# Mutating a minibinder against an AlpA family regulator

The target, an AlpA family transcriptional regulator from Pseudovibrio: MLNSKPRQLSFTPRGFSRVEAAQYIGVSVGLFAEMITKQFMPEPRLMNTRKVWDIRELDKAFDELPYSNQPANSANSNLPRDFV

The starting binder, 67 residues long: SEAEEIFEKLFEKVKRRVTKNTSPLEIETVMFKIIDEDKDGNYLKIFADILDDVADEIIKRVKKELQ

The predicted pose of the binder on its target:
Amino acid sequence: MLNSKPRQLSFTPRGFSRVEAAQYIGVSVGLFAEMITKQFMPEPRLMNTRKVWDIRELDKAFDELPYSNQPANSANSNLPRDFV
Amino acid sequence: SEAEEIFEKLFEKVKRRVTKNTSPLEIETVMFKIIDEDKDGNYLKIFADILDDVADEIIKRVKKELQ
């Protein structure tokens, strides 16, 4: 059997390093840093002194990104990712 | 060492683009943009596992030298 729980741990960790988070989202580390500054991507959590990004927070932030034909700047804001 | 030399090159590039009033977050972002510009990927080859620690050291050195 082979099945589900161990596969989650084998393939996709819950916590990502900066390089892993940027790669997961599909951007360079520089663009990822800009997105954090503009609050389009989350700041990391700390595990002791280590900065770690939670995949759930990355997914939520990704889902809130505008589509290419949307006027994201119609909000024209440095509004945080918590528009809500 | 090679790591120290590359760190100093990275630091000098960051230092040229920031001021004493630049926030730590912005200094860090500048560093990552410089890393993006590195077509050979040399910074990532050496620093990927400790990238955020490198950023913290860059911030510390900038604050020290631009005070």

The site centres on target S28 and the helical stretch from V29 to T37, with positively charged target R18 and K51 alongside. Binder helix 2 lies against that stretch, while the binder's E28 and D52 meet the positive charges.

All structures here are predicted, and every verdict on binding is computed from them rather than measured. Each mutant is compared with the template it is made from, the best design so far. Residues belong to the binder unless marked as the target's.

## The margins of the interface

With I34→V and E37→K in place, the binder is predicted to roughly match the template. Both sit on helix 2, but neither holds a steady target contact before or after, which may explain why even a charge reversal is tolerated. Neighbouring I35 loses its packing against target V29. The starting design remains the template.

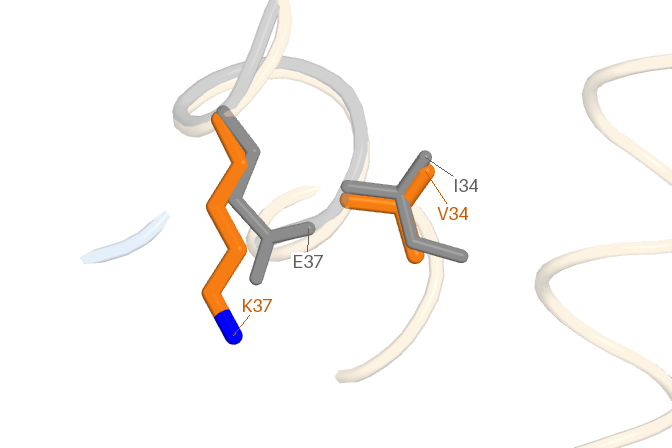
I34→V and E37→K, with old side chains gray and new ones orange; target residues, blue in close-ups, are too distant to appear here. Throughout, dashed lines are the polar contacts of just the one model drawn; the text goes by what most predictions agree on, which may be fewer bonds.

Predicted binding under A3→V and A48→D is improved. Position 3, in helix 1, makes no lasting contact either way, and loop residue 48 gives up a faint touch on target V19. Elsewhere, T29 gains a hydrogen bond to the backbone of target A33 and K33 settles against target G30, while I35 eases off target V29. Any benefit seems indirect and cannot be assigned to one mutation. Both are carried forward.

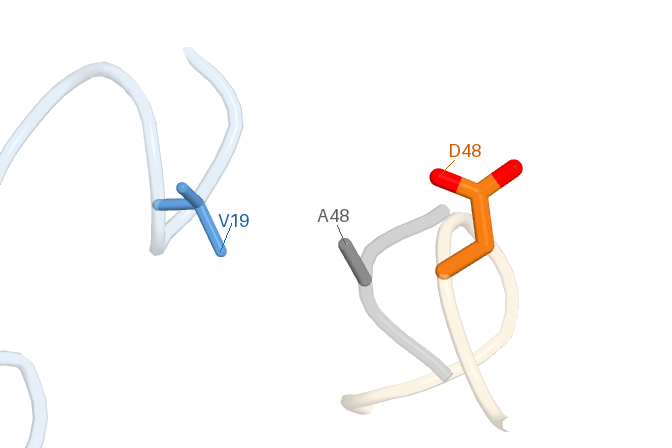
A48→D beside target V19.

## Helix 2 and the neighbouring charged patch

D36→L and D52→F leave the binder's modelled hold far looser than the template's. D36, on helix 2, hydrogen bonds to target S28 and the backbone of target G30. D52, on helix 4, forms a salt bridge with target R18 and rests against target K51. Hydrophobic side chains can supply none of those polar bonds, a likely reason the mutant cannot be placed reliably on the target.

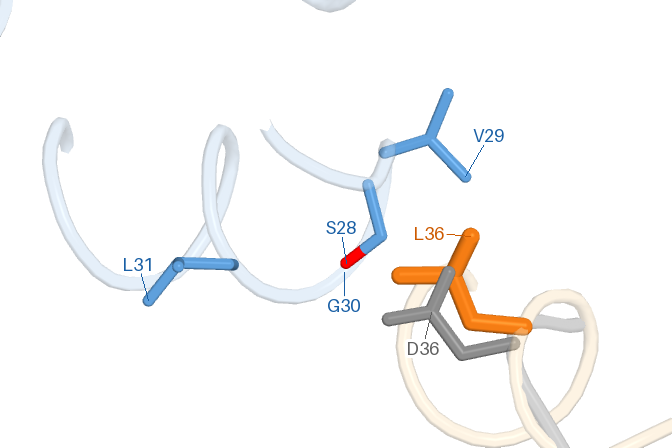
D36→L, laid onto the template's pose, with target S28, V29, G30 and L31.

Checked in silico, K33→Y with D36→L looks like a large downgrade. The pair removes the lysine that forms a salt bridge with target E34, along with D36's hydrogen bonds, and no dependable binding arrangement emerges. D36→L is shared with the previous mutant, which casts suspicion on it without isolating it.

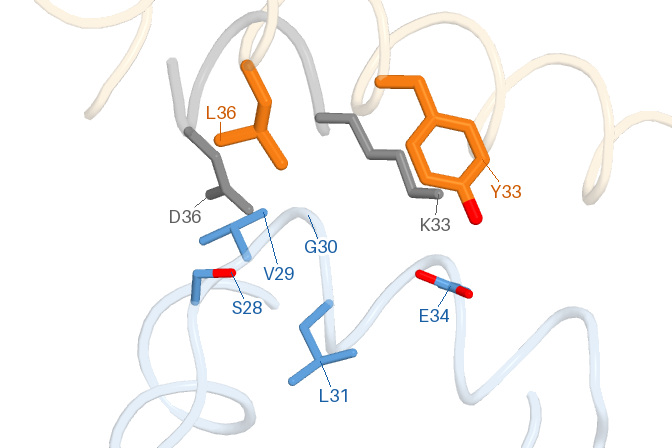
K33→Y and D36→L with target S28, V29, G30, L31 and E34.

With F32→M and D49→R in place, the binder is expected to perform about as well as the template. On helix 2, methionine lies against target R18, V29 and A33 as phenylalanine does, suggesting that hydrophobic bulk matters more here than a ring. Position 49 has no steady partner in either form. I35 regains its packing, L25 and T29 lose some contact, and the template stays.

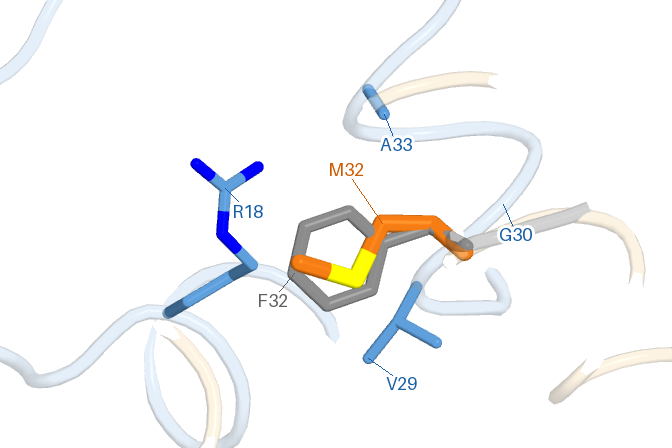
F32→M among target R18, V29, G30 and A33.

Computed binding under L25→S and D52→I is severely impaired. Serine shrinks a helix 2 side chain that leans on target T37, and isoleucine cannot reproduce D52's salt bridge to target R18. The mutant's placement is too uncertain to show new contacts, and either loss could be responsible.

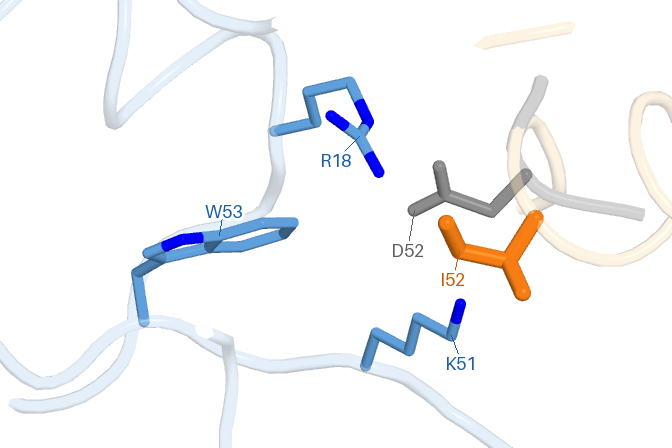
D52→I with target R18, K51 and W53.

L10→Q and K33→Y leave the predicted hold tighter than the template's. Position 10, in helix 1, makes no steady target contact with either residue. K33 lies against target G30 and E34, pairing with the latter's charge. Tyrosine keeps both neighbours, trades the salt bridge for a hydrogen bond and also reaches target L31, so its broad ring plausibly covers this surface better. D36 adds a bond to the backbone of target V29. Both mutations join the template, and D36→L now looks the likelier culprit in its earlier pairing with tyrosine.

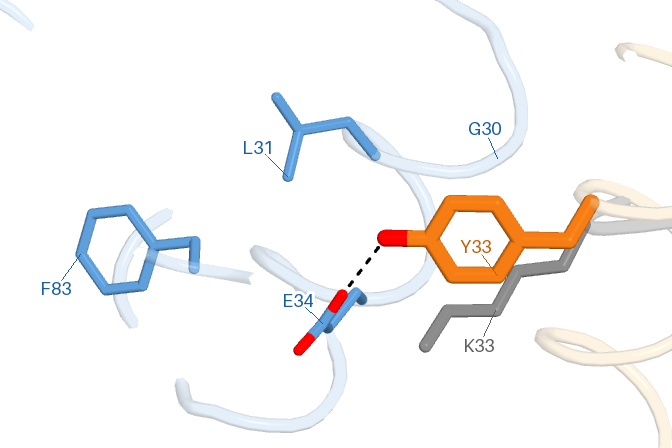
K33→Y with target G30, L31, E34 and F83.

In the model, T22→S with Y33→K looks like a major downgrade. Loop position 22 has no stable contact before or after. Lysine recovers the salt bridge with target E34 but loses target L31, suggesting that the charge pair does not make up for the ring.

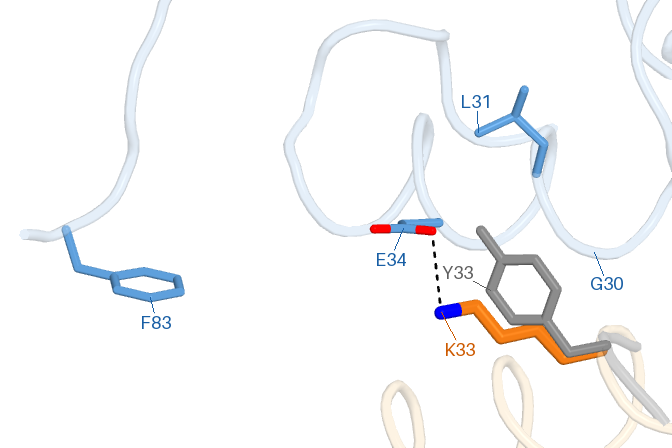
Y33→K with target G30, L31, E34 and F83.

With L44→W and D52→L in place, the binder is predicted to fall far short of the template. L44, in helix 3, only grazes target V19, whereas D52 pairs with target R18. No trustworthy complex emerges. The bulky tryptophan may contribute, but phenylalanine, isoleucine and leucine at 52 have now all accompanied this result, pointing to a need for the carboxylate.

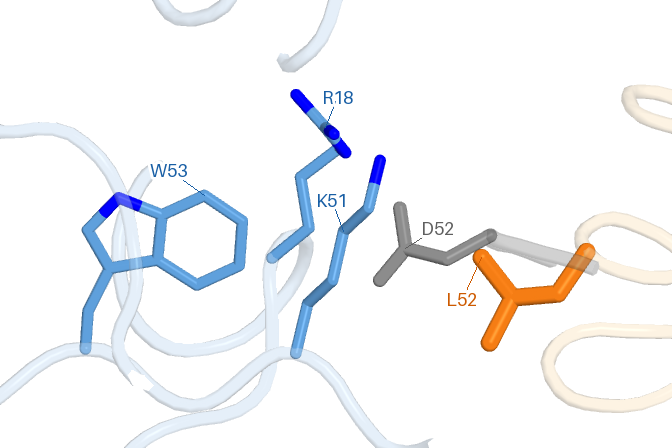
D52→L with target R18, K51 and W53.

Modelled binding under V3→A and Y33→K is strongly impaired. Position 3 still has no steady partner, and lysine keeps target G30 and a salt bridge to target E34 without the ring's wider packing. D36 gains contact with target G30 and the backbone of target L31, evidently too little to compensate. The tyrosine is again the likelier loss.

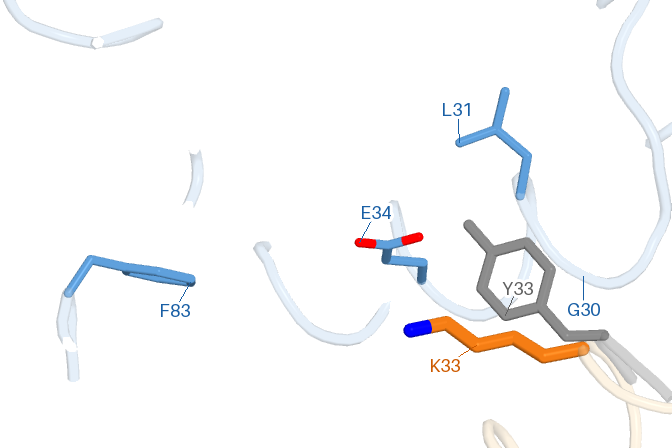
Y33→K beside target G30, L31, E34 and F83.

## Around target K51 and T37

I35→M and D56→L leave the computed hold much looser. In the template, D56 on helix 4 forms a salt bridge with target K51, and I35 brushes target V29. Neither replacement keeps a steady contact, although L44 now meets target V29. Losing the charge pair is the more plausible cause.

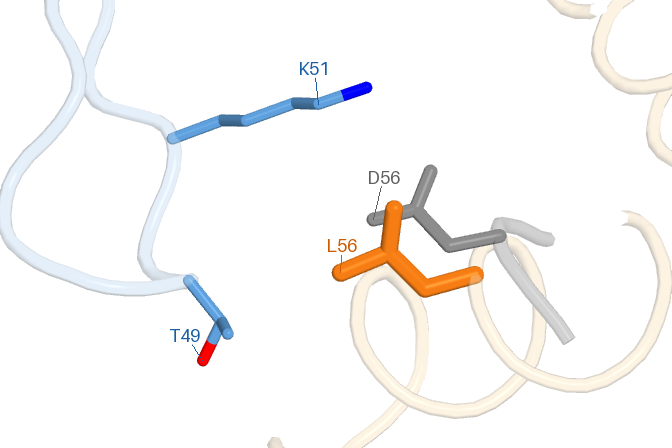
D56→L with target T49 and K51.

Checked in silico, Y33→Q with D56→Y looks like a steep downgrade. Glutamine retains only target G30, giving up target L31 and E34, and tyrosine at 56 finds nothing to replace the salt bridge. D36 also loses its bond to the backbone of target V29. Both mutations may share the cost.

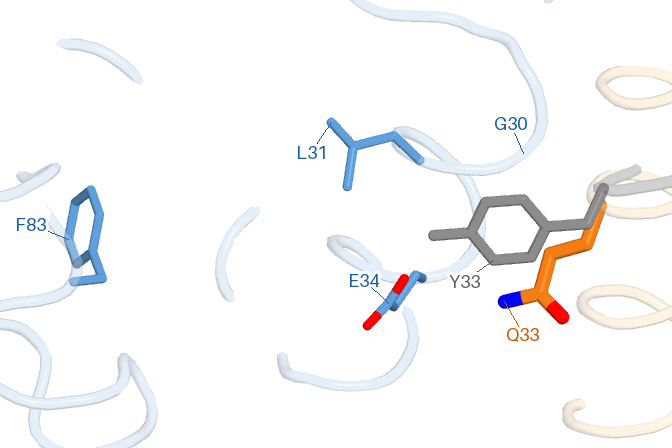
Y33→Q with target G30, L31, E34 and F83.

With T29→H and I35→V in place, the binder is expected to underperform the template by a wide margin. T29, on helix 2, nestles against target A33 and E34 and hydrogen bonds to target T37, while I35 hardly reaches target V29. The mutant has no reliable placement. Histidine may be too large for the threonine's niche, though an effect of valine cannot be excluded.

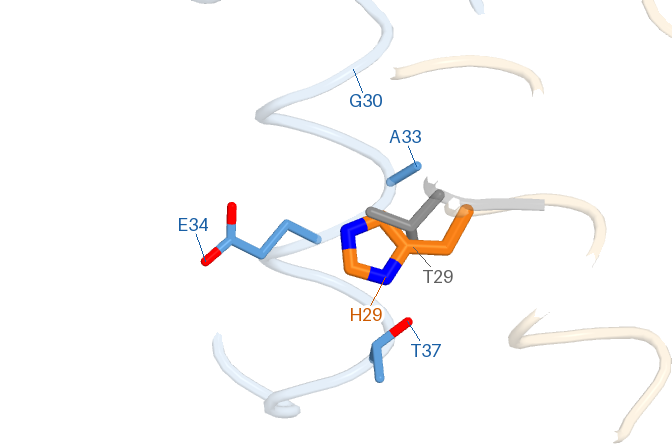
T29→H with target G30, A33, E34 and T37.

## The supporting helices and the binding face

Predicted binding under R17→K and E65→D is improved. These mutations, in helices 1 and 4, conserve charge, and neither position engages the target before or after. The backbone of L25 gains a hydrogen bond to target T37, but the contacts do not explain how that comes about. Both mutations enter the template.

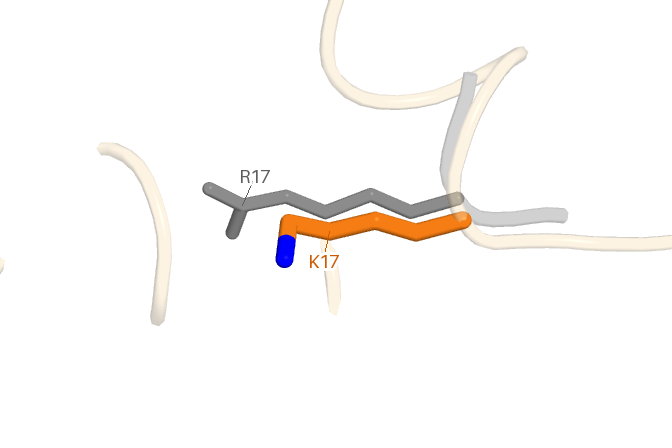
R17→K, with no target residue near enough to be drawn.

Q10→L and Y33→K leave the modelled hold looser than the new template's. Position 10 remains without a target partner, and lysine again forms its salt bridge with target E34 while missing target L31. Y33→K has now lost ground alongside three different mutations, strengthening the case for tyrosine.

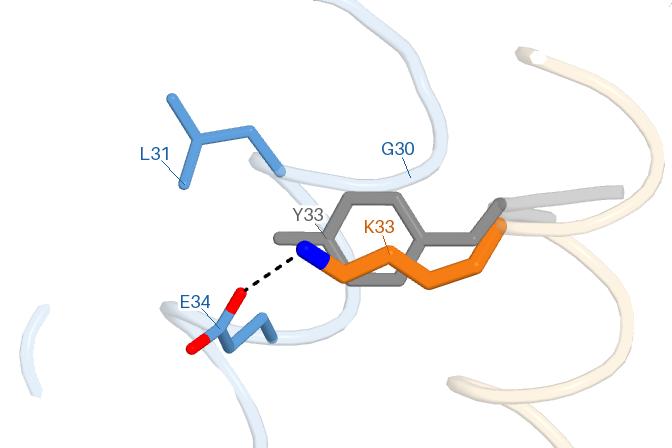
Y33→K with target G30, L31 and E34.

In the model, F32→P with D36→N looks like a large downgrade. Proline removes the ring lying against target R18, V29 and A33 and tends to disrupt helices. Asparagine neutralises the side chain that bonds to target S28 and the backbone of target V29 and G30. Either could explain why no convincing complex is found.

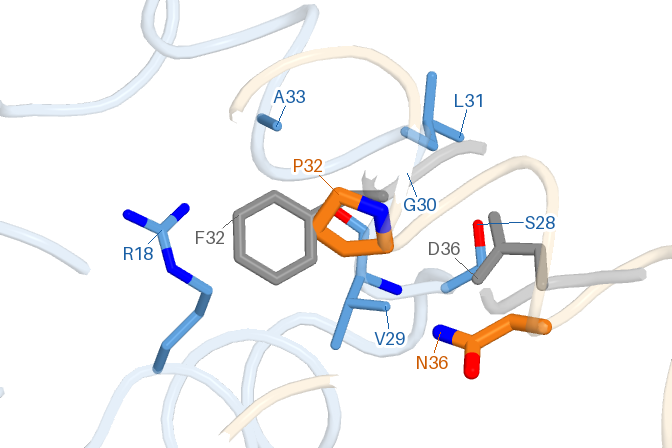
F32→P and D36→N, laid onto the template's pose, with target R18, S28, V29, G30, L31 and A33.

With T29→K and L51→G in place, the binder is predicted to trail far behind the template. Lysine touches target E34 and T37 but lacks threonine's hydrogen bonds to target T37 and the backbone of target A33, and L25's backbone bond goes too. Glycine drops L51's slight contact with target R18 and V19 and may destabilise helix 4. New packing by L44 and D48, against target V29 and V19 respectively, apparently cannot compensate.

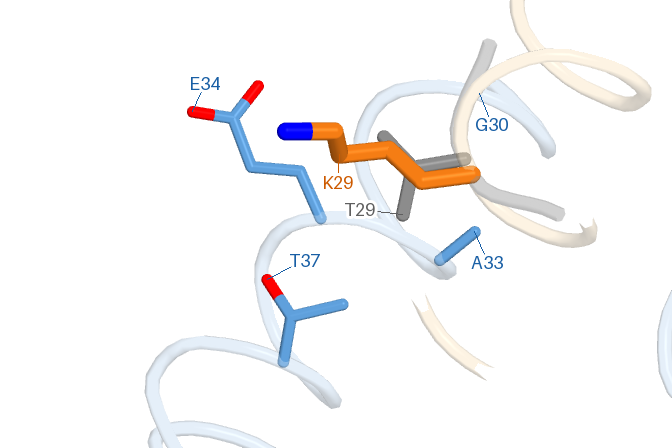
T29→K with target G30, A33, E34 and T37.

Computed binding under D36→E and D56→N is heavily impaired. Glutamate keeps aspartate's hydrogen bonds, but asparagine reduces the salt bridge with target K51 to a glancing contact, and L25 loses its backbone bond to target T37. A need for negative charge at 56 would fit the leucine and tyrosine mutants too, although the longer side chain at 36 might also shift helix 2.

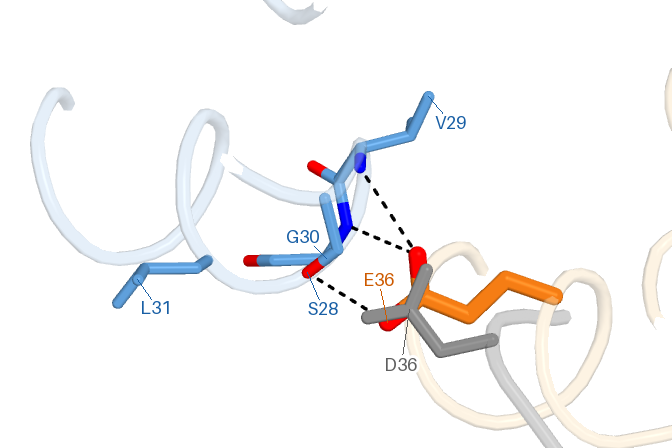
D36→E with target S28, V29, G30 and L31.

## The whole interface

The best design carries A3→V, L10→Q, R17→K, K33→Y, A48→D and E65→D. Its interface is modelled with confidence, and it is predicted to bind far better than the starting binder.

Its sequence: SEVEEIFEKQFEKVKRKVTKNTSPLEIETVMFYIIDEDKDGNYLKIFDDILDDVADEIIKRVKKDLQ

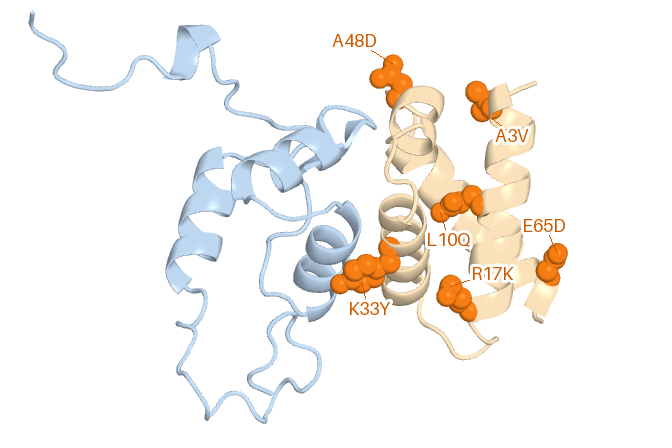
The final complex, with the target pale blue, the binder pale orange and side chains that differ from the start as orange spheres.

The predictions favor a binder whose helix 2 combines packing with hydrogen bonds. That means a small polar threonine at 29 against target A33, E34 and T37, a sizeable hydrophobic residue at 32 (phenylalanine or methionine), and tyrosine at 33 across target G30, L31 and E34. Aspartate at 36 suits target S28 and the start of the target helix, where exposed backbone amides generally welcome a carboxylate. L25 adds contact with target T37.

Beside that helix, the predictions favor acidic side chains: D52 for target R18 and D56 for target K51. E28 also pairs with target R18, though no mutant tests it.

Because the mutations come in pairs, what to avoid is inferred: hydrophobic residues at 36 or 52, neutral ones at 56, larger ones at 29, lysine or glutamine in place of Y33, and proline or glycine within the contacting helices.